Designing a minibinder against pyrophosphatase ppaX

The target is pyrophosphatase ppaX from Eubacteriales, possibly a single domain of it: MNKIDTVLFDFDGTVMDTNNVILMSWQHTFRTLRGREEDREVIVKTFGEPLELTMKKFFPEVPAEEALEVYRSFHRDNFGELINLFPGMRELLAEVKRRGYKTGLVTSRLYNTTMQGLEKYEIKDMFDAVLTADDTDKHKPDPAPINITLEKLGSSPETSIMLGDTLFDLLCAKNAGVRSVLVSWSLALHGMTKEDLGEAAPDYIIQKPEELLEIIA

The starting design is a 92-residue minibinder: QDDDDKEKEYEAQVDILVALMMASEKTLEDVEEYVKEKNGDDEDEEDKKILAAAKSLYFKFKIALIRLYNKLAKAHADNDDDDDKYDNRYFQ

In silico complex, binder last:
Amino acid sequence: MNKIDTVLFDFDGTVMDTNNVILMSWQHTFRTLRGREEDREVIVKTFGEPLELTMKKFFPEVPAEEALEVYRSFHRDNFGELINLFPGMRELLAEVKRRGYKTGLVTSRLYNTTMQGLEKYEIKDMFDAVLTADDTDKHKPDPAPINITLEKLGSSPETSIMLGDTLFDLLCAKNAGVRSVLVSWSLALHGMTKEDLGEAAPDYIIQKPEELLEIIA
Amino acid sequence: QDDDDKEKEYEAQVDILVALMMASEKTLEDVEEYVKEKNGDDEDEEDKKILAAAKSLYFKFKIALIRLYNKLAKAHADNDDDDDKYDNRYFQ
């Protein structure tokens, strides 16, 4: 196993707990389009799916663009108040930096809300590079977001590791030739095994942020 | 024209895969319930295999849809006459 010198992080569901704003955005959408809320477990099972897919599943009779606008207007307006940093993540980022690893944030989220979250919790300086959806026209699971970030860091895929919580993250890392860690503190793939995930199987699954330190040691 | 035809083809493929994925999700839920009620805490090797197969099928459709939605997002961008129509609607 090659020694790791570079650690890449997804934002949503990995560094930042965005589950509440996502869940409340769905409930707002259900209230608006159906006149009532949906069972939380039904919504959570869709986390990490393409948004249009989930819209087609939940609102097959509504044009996807209309459902998307209802969802995204609430999400945008409420993001800053409903996000939280995951427990243990600040400590992990600080220790990874103290040990001299290069760090990158690789997110499918747009610049403005990404920066809003990083600034709210004062963790922007813990990333040597930040790659948002604005920075590329090729998005996860395409390897370009990782490849661009590694180029900015002067890093190679063989000495890099990517933490994420969705199939997008796992497939992106696989396509880039980067080892992957599935984080279990997010809801999207909670409880899934490597066997369950098939061709998207991660190299590691961790339950708590500090467990990464044993893997990269 | 060829980009319009490709986009319509991808959208038709999405509709089919969504239907298949939803059917596989329902099947997985039914298998999970069957295994839970039949065995309680007792694990049967055949039940484990059936459950694993149902999960694997469900995730295969999810992966296929992720890849297809990525192609569709590209086709929308190539076809977009108005910048405000393209957004990252395939990611939460």

The site combines helices and loops. The binder's first helix lies against the target's Leu53, Lys56 and Lys57. Its second helix runs from the target's Glu49 and Pro50 across a hydrophobic surface that includes Pro141, Leu167, Phe168 and Met192, bordered by the acidic Asp196 and Glu199. The binder's third helix and tail reach the target's Leu51, Glu52, Arg72 and His139. All structures and binding effects here are computed, and none has been measured. Each mutant is built on, and compared with, the current lead, which at first is the starting design.

1. Q92H is expected to reduce affinity. The binder's last residue, Gln92, rests against the target's Leu51. Histidine keeps that contact, adds the target's Ile22 and Arg109, and hydrogen-bonds to its Tyr71 and the backbone of its Leu110. Elsewhere, binder Asn70 leaves target Pro141. The contacts look richer overall and do not explain the decline.

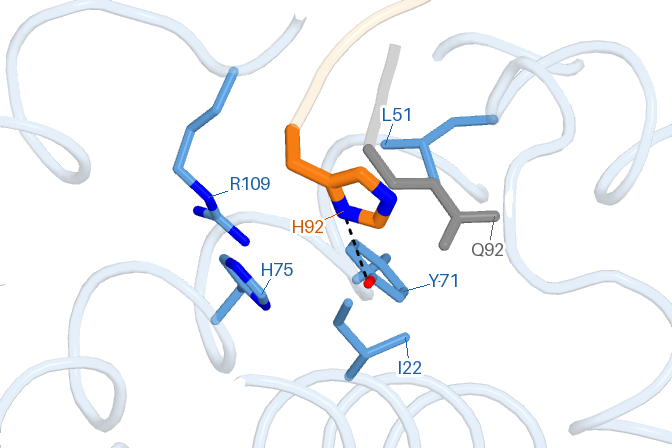
Q92H near the target's Ile22, Leu51 and Tyr71, with the old binder laid onto the new pose and the old side chain in gray, the new one in orange and target residues in blue. Dashes in these pictures mark polar contacts in a single prediction; the discussion ignores those that don't recur across predictions.

2. M21Y+I66F+D87Q is computed to be unfavorable. In the first helix, Tyr21 trades methionine's contact with target Leu53 for a hydrogen bond to target Glu49. In the second, Phe66 keeps the target's Pro50, Pro141 and Phe168 but exchanges Leu167 for Lys140. Gln87, in the third helix, finds target Leu110, where aspartate had no steady partner. The salt bridge from binder Arg67 to target Glu199 also disappears. A bulky ring at 66 may reseat the helix, but the blame cannot be assigned to one replacement.

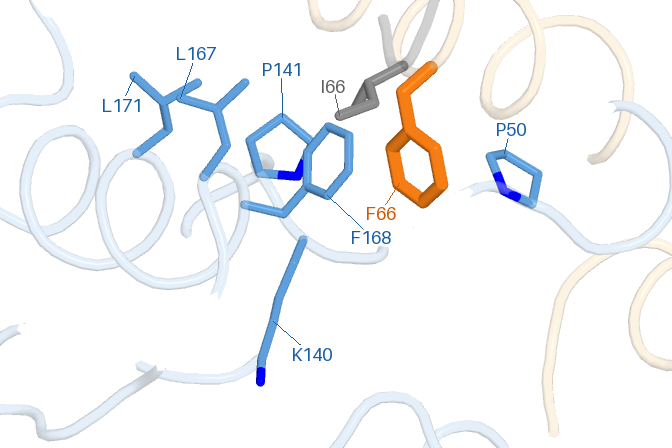
I66F among the target's Pro50, Lys140, Pro141, Leu167 and Phe168.

3. R67N is inferior by the score. Arg67, on the binder's second helix, pairs with the target's Glu199. Asparagine is shorter and uncharged, and only grazes the target's Pro141 and Leu171. The simplest reading is that this acidic edge of the site favors a long, positively charged side chain.

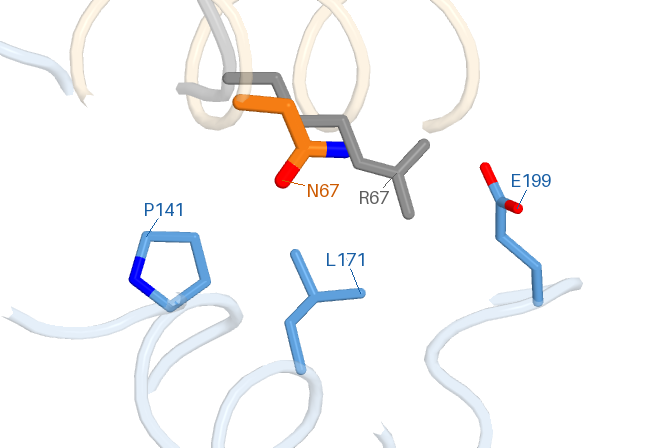
R67N with the target's Pro141, Leu171 and Glu199.

4. E25R+F59W+D87M is predicted to be severely deleterious, and the binder can no longer be placed reliably. In the current lead, Glu25 pairs with target Lys57, Phe59 lies against the target's Leu167, Leu189, Met192 and Leu197, and Asp87 has no steady contact. Arginine would put a positive charge beside a lysine, and tryptophan might crowd the hydrophobic patch. Without a trustworthy structure, both ideas remain conjecture.

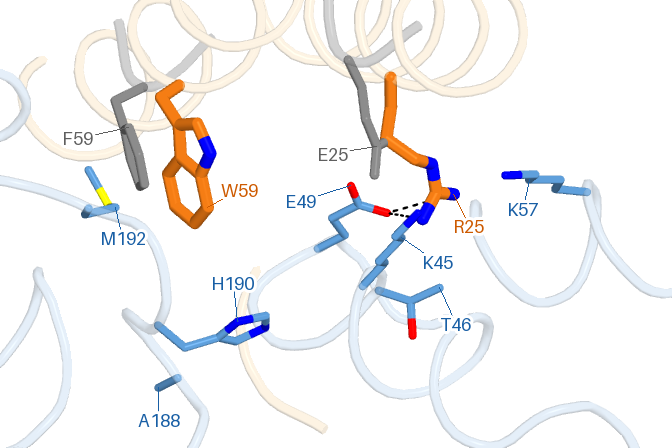
F59W and E25R, shown with the target's Glu49, Lys57, Ala188 and Met192.

5. D15E+M21L+F59N is expected to reduce affinity sharply, and it too leaves the binder's position uncertain. D15E preserves the charge that pairs with target Lys56, and M21L keeps a hydrophobic residue facing target Leu53. F59N is the most drastic change, putting a small polar amide where a ring covered leucines and a methionine. That makes it the natural suspect, although this mutant does not isolate it.

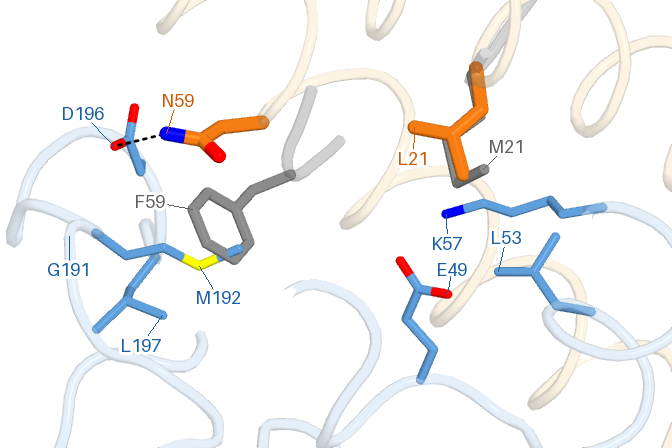
F59N and M21L, shown with the target's Leu53, Lys57, Met192 and Leu197.

6. Y69L is predicted to be deleterious. From the second helix, Tyr69 spans the target's Pro50, Glu52 and Leu53, whereas leucine reaches only Leu53. The salt bridge between binder Arg89 and target Glu52 is lost as well. A broad ring probably covers this stretch better than a compact aliphatic group, and it may help hold Glu52 in place.

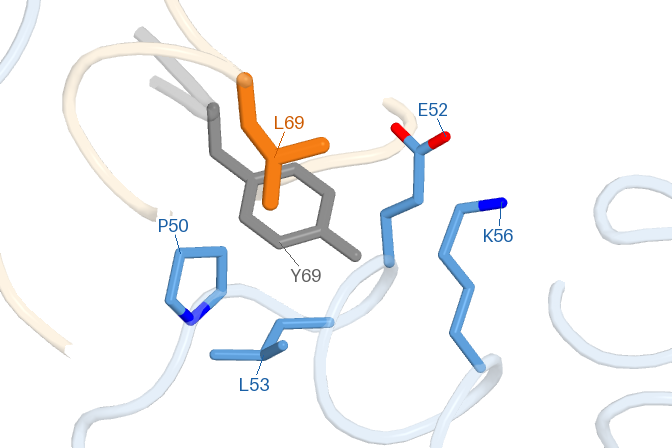
Y69L beside the target's Pro50, Glu52 and Leu53.

7. M21Y+F59K+N70I is predicted to be neutral, so the current lead stays. Tyr21 hydrogen-bonds to target Glu49 while retaining Leu53. Lys59 gives up phenylalanine's leucine contacts but stays against the target's Met192, bonds to its Gly191 backbone and pairs with its Asp196. Ile70 adds target Phe168 to the Pro141 contact that asparagine made. Meanwhile the binder's Lys55 and Lys62 lose their salt bridges. Gains and losses may cancel, but position 59 evidently need not be aromatic in this combination, perhaps because lysine offers both a hydrocarbon stem and a useful charge.

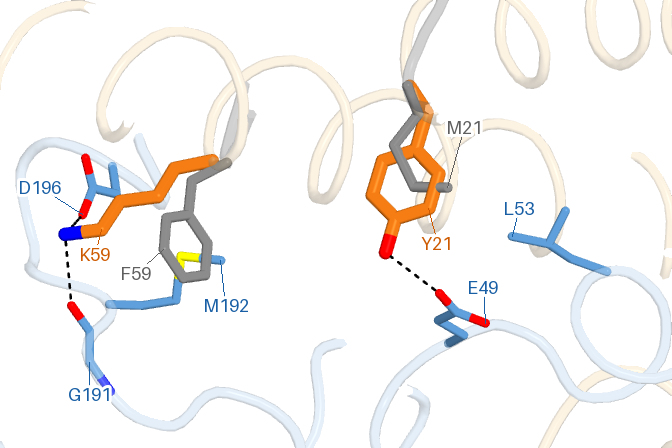
F59K and M21Y with the target's Glu49, Leu53, Gly191, Met192 and Asp196, the old binder laid onto the new pose.

8. Y58K is computed to be strongly unfavorable. Tyr58, in the second helix, only brushes the target's Glu49, and lysine finds no steady partner, so direct contacts do not account for so large an effect. Nearby, however, the binder's Phe59, Ile63 and Ile66 lose the target's Leu197, Glu199 and Pro141, respectively. The tyrosine may support the binder's own fold or the seating of this helix.

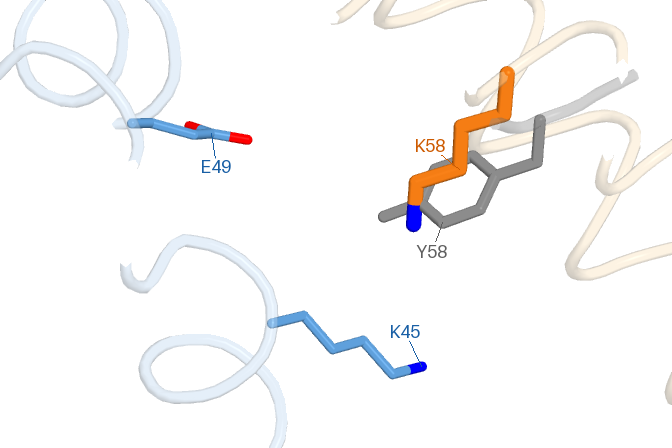
Y58K near the target's Lys45 and Glu49.

9. Y90F is expected to reduce affinity. Tyr90, in the third helix, touches target Glu52 and makes a main-chain hydrogen bond with target Leu51. Phenylalanine has neither interaction and lies against target Pro50. Because the lost bond belongs to the backbone, removing the hydroxyl presumably acts indirectly, by changing how this segment sits.

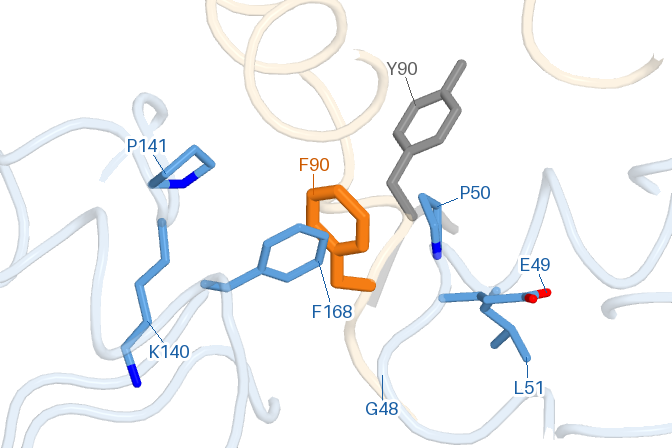
Y90F among the target's Pro50, Leu51, Pro141 and Phe168.

10. K62F is predicted to be damaging. Lys62, on the second helix, lies along the target's Glu49 and forms a salt bridge with it. Phenylalanine still touches Glu49 and reaches the target's Leu167 and Phe168, but the charge pair is gone and binder Ile63 loses Leu167. The added hydrophobic contact apparently does not repay those losses.

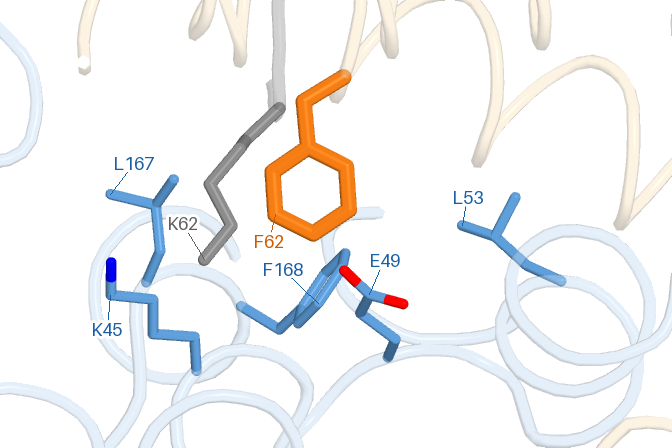
K62F with the target's Glu49, Leu167 and Phe168.

11. N70Y is expected to enhance affinity, and this mutant becomes the current lead. Asn70, on the second helix, touched only the target's Pro141, whereas tyrosine extends between its Pro50 and His139. Aromatic rings sit well against both proline and histidine, and bridging two target loops is a plausible source of the gain. The first helix also adjusts, with binder Tyr10 bonding to target Glu52 and binder Glu11 pairing with target Lys56, while some contacts are lost, including that of binder Phe59 with target Leu189.

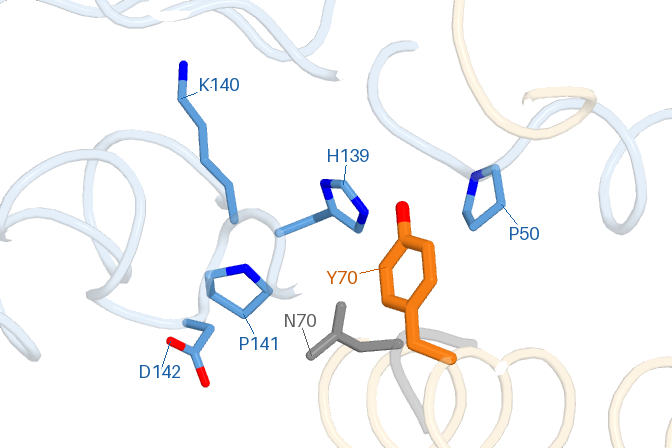
N70Y beside the target's Pro50, His139 and Pro141.

12. E11R+I66L+F91E is far inferior by the score and yields no dependable model of the complex. In the current lead, Glu11 pairs with target Lys56, Ile66 touches the target's Glu49, Pro50 and Phe168, and Phe91 nestles among its Ser108, Leu110, Ala133 and His139. The mutant reverses a paired charge, reshapes a central hydrophobic residue and swaps an enclosed ring for a carboxylate. Any of these could contribute.

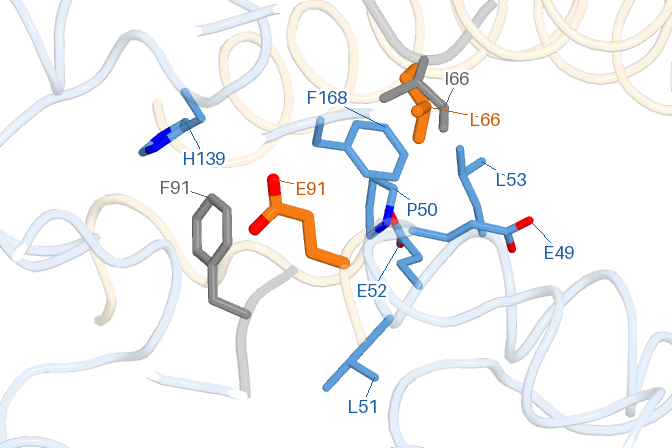
F91E and I66L laid onto the earlier design's pose, with the target's Pro50, Leu51, His139 and Phe168.

13. R89K is predicted to be highly deleterious. Arg89, in the third helix, lies against the target's Glu52 and Leu68 and forms a salt bridge with Glu52. Lysine keeps the charge yet makes only glancing contact with target Leu51. The binder shifts, and its Tyr10, Glu11 and Val18 lose their contacts with the target's Glu52 and Lys56. Arginine's reach and flat, multiply bonding guanidinium group seem to matter beyond charge alone.

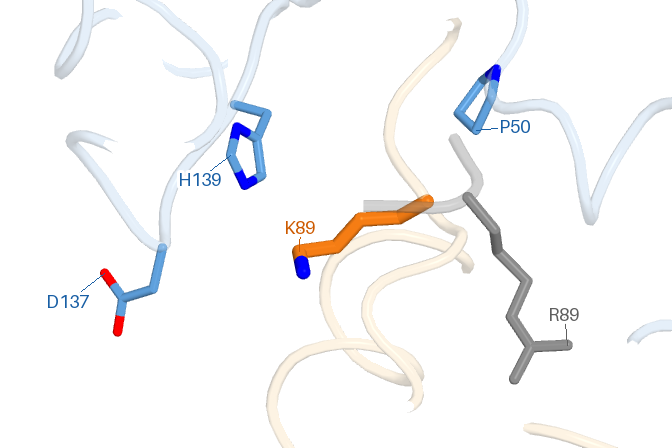
R89K with the target's Pro50, Asp137 and His139, the old binder laid onto the new pose.

14. M21Y+A73Y+D87L is predicted to be beneficial and is carried forward as the current lead. Met21 was only skimming the target's Glu49, Leu53 and Lys57, while Tyr21 lies against all three and hydrogen-bonds to Glu49. Ala73, in the second helix, and Asp87 had no steady contacts. Now Tyr73 and Leu87 both meet target His139, with Tyr73 also hydrogen-bonding to it. The binder shifts, giving up the contacts of its Tyr10 and Glu11 while its Phe59 regains target Leu189. Enclosing His139 may help, but no replacement can take sole credit, and M21Y also appeared in an unfavorable mutant and a neutral one.

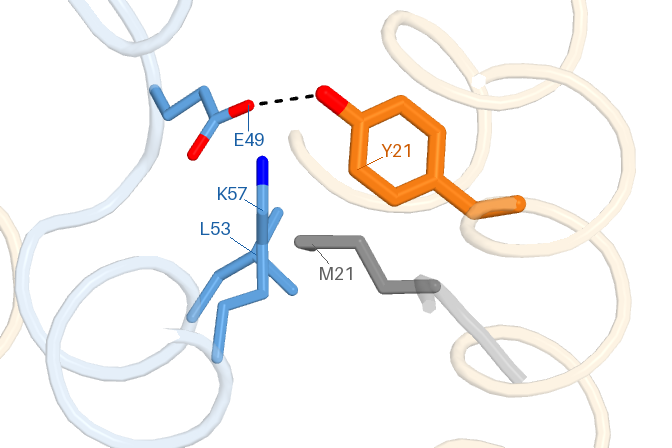
M21Y against the target's Glu49, Leu53 and Lys57.

15. V18I is predicted to be tolerated, with no clear gain, and is not kept. Valine and isoleucine both reach from the first helix to the target's Leu53. The extra carbon finds no new partner, which suggests that either branched side chain suffices.

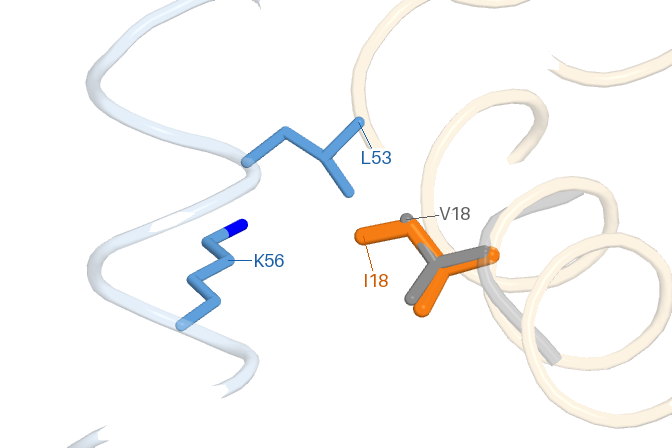
V18I beside the target's Leu53 and Lys56.

The best design is mutant 14, which carries M21Y+N70Y+A73Y+D87L relative to the start. Its predicted affinity is far better than the starting design's, and its interface is modelled with confidence: QDDDDKEKEYEAQVDILVALYMASEKTLEDVEEYVKEKNGDDEDEEDKKILAAAKSLYFKFKIALIRLYYKLYKAHADNDDDDDKYLNRYFQ

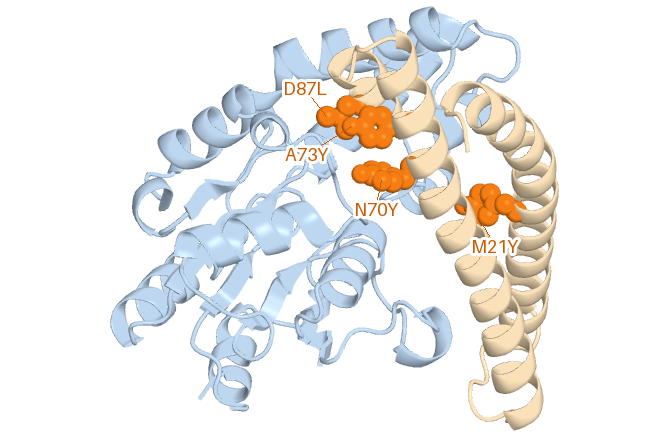
The final complex, with the target in pale blue, the binder in pale orange and side chains that differ from the start as orange spheres.

The predictions favor a binder whose second helix presents hydrophobic residues, here Phe59, Ile63 and Ile66, to the target surface around Leu167 and Phe168, with tyrosines at 69 and 70 covering the Pro50 and His139 loops. Tyr70 is the only gain traced to a single replacement. The binder's Tyr21, Tyr73 and Leu87 are favored as a group, facing the target's Glu49 and His139, while its position 18 accepts valine or isoleucine. Near the target's glutamates, the models prefer lysine at binder position 62 and arginine at 67 and 89. They also favor keeping the binder's Tyr58, Tyr90 and Gln92, for reasons the direct contacts leave unclear.

The changes predicted to be worth avoiding are removing those positive charges, substituting lysine for the binder's Arg89, and giving up its rings at 58 or 69. Reversing the binder's acidic residues opposite the target's Lys56 and Lys57, or putting asparagine at binder position 59 or glutamate at 91, also looks risky, though that evidence comes only from combined replacements.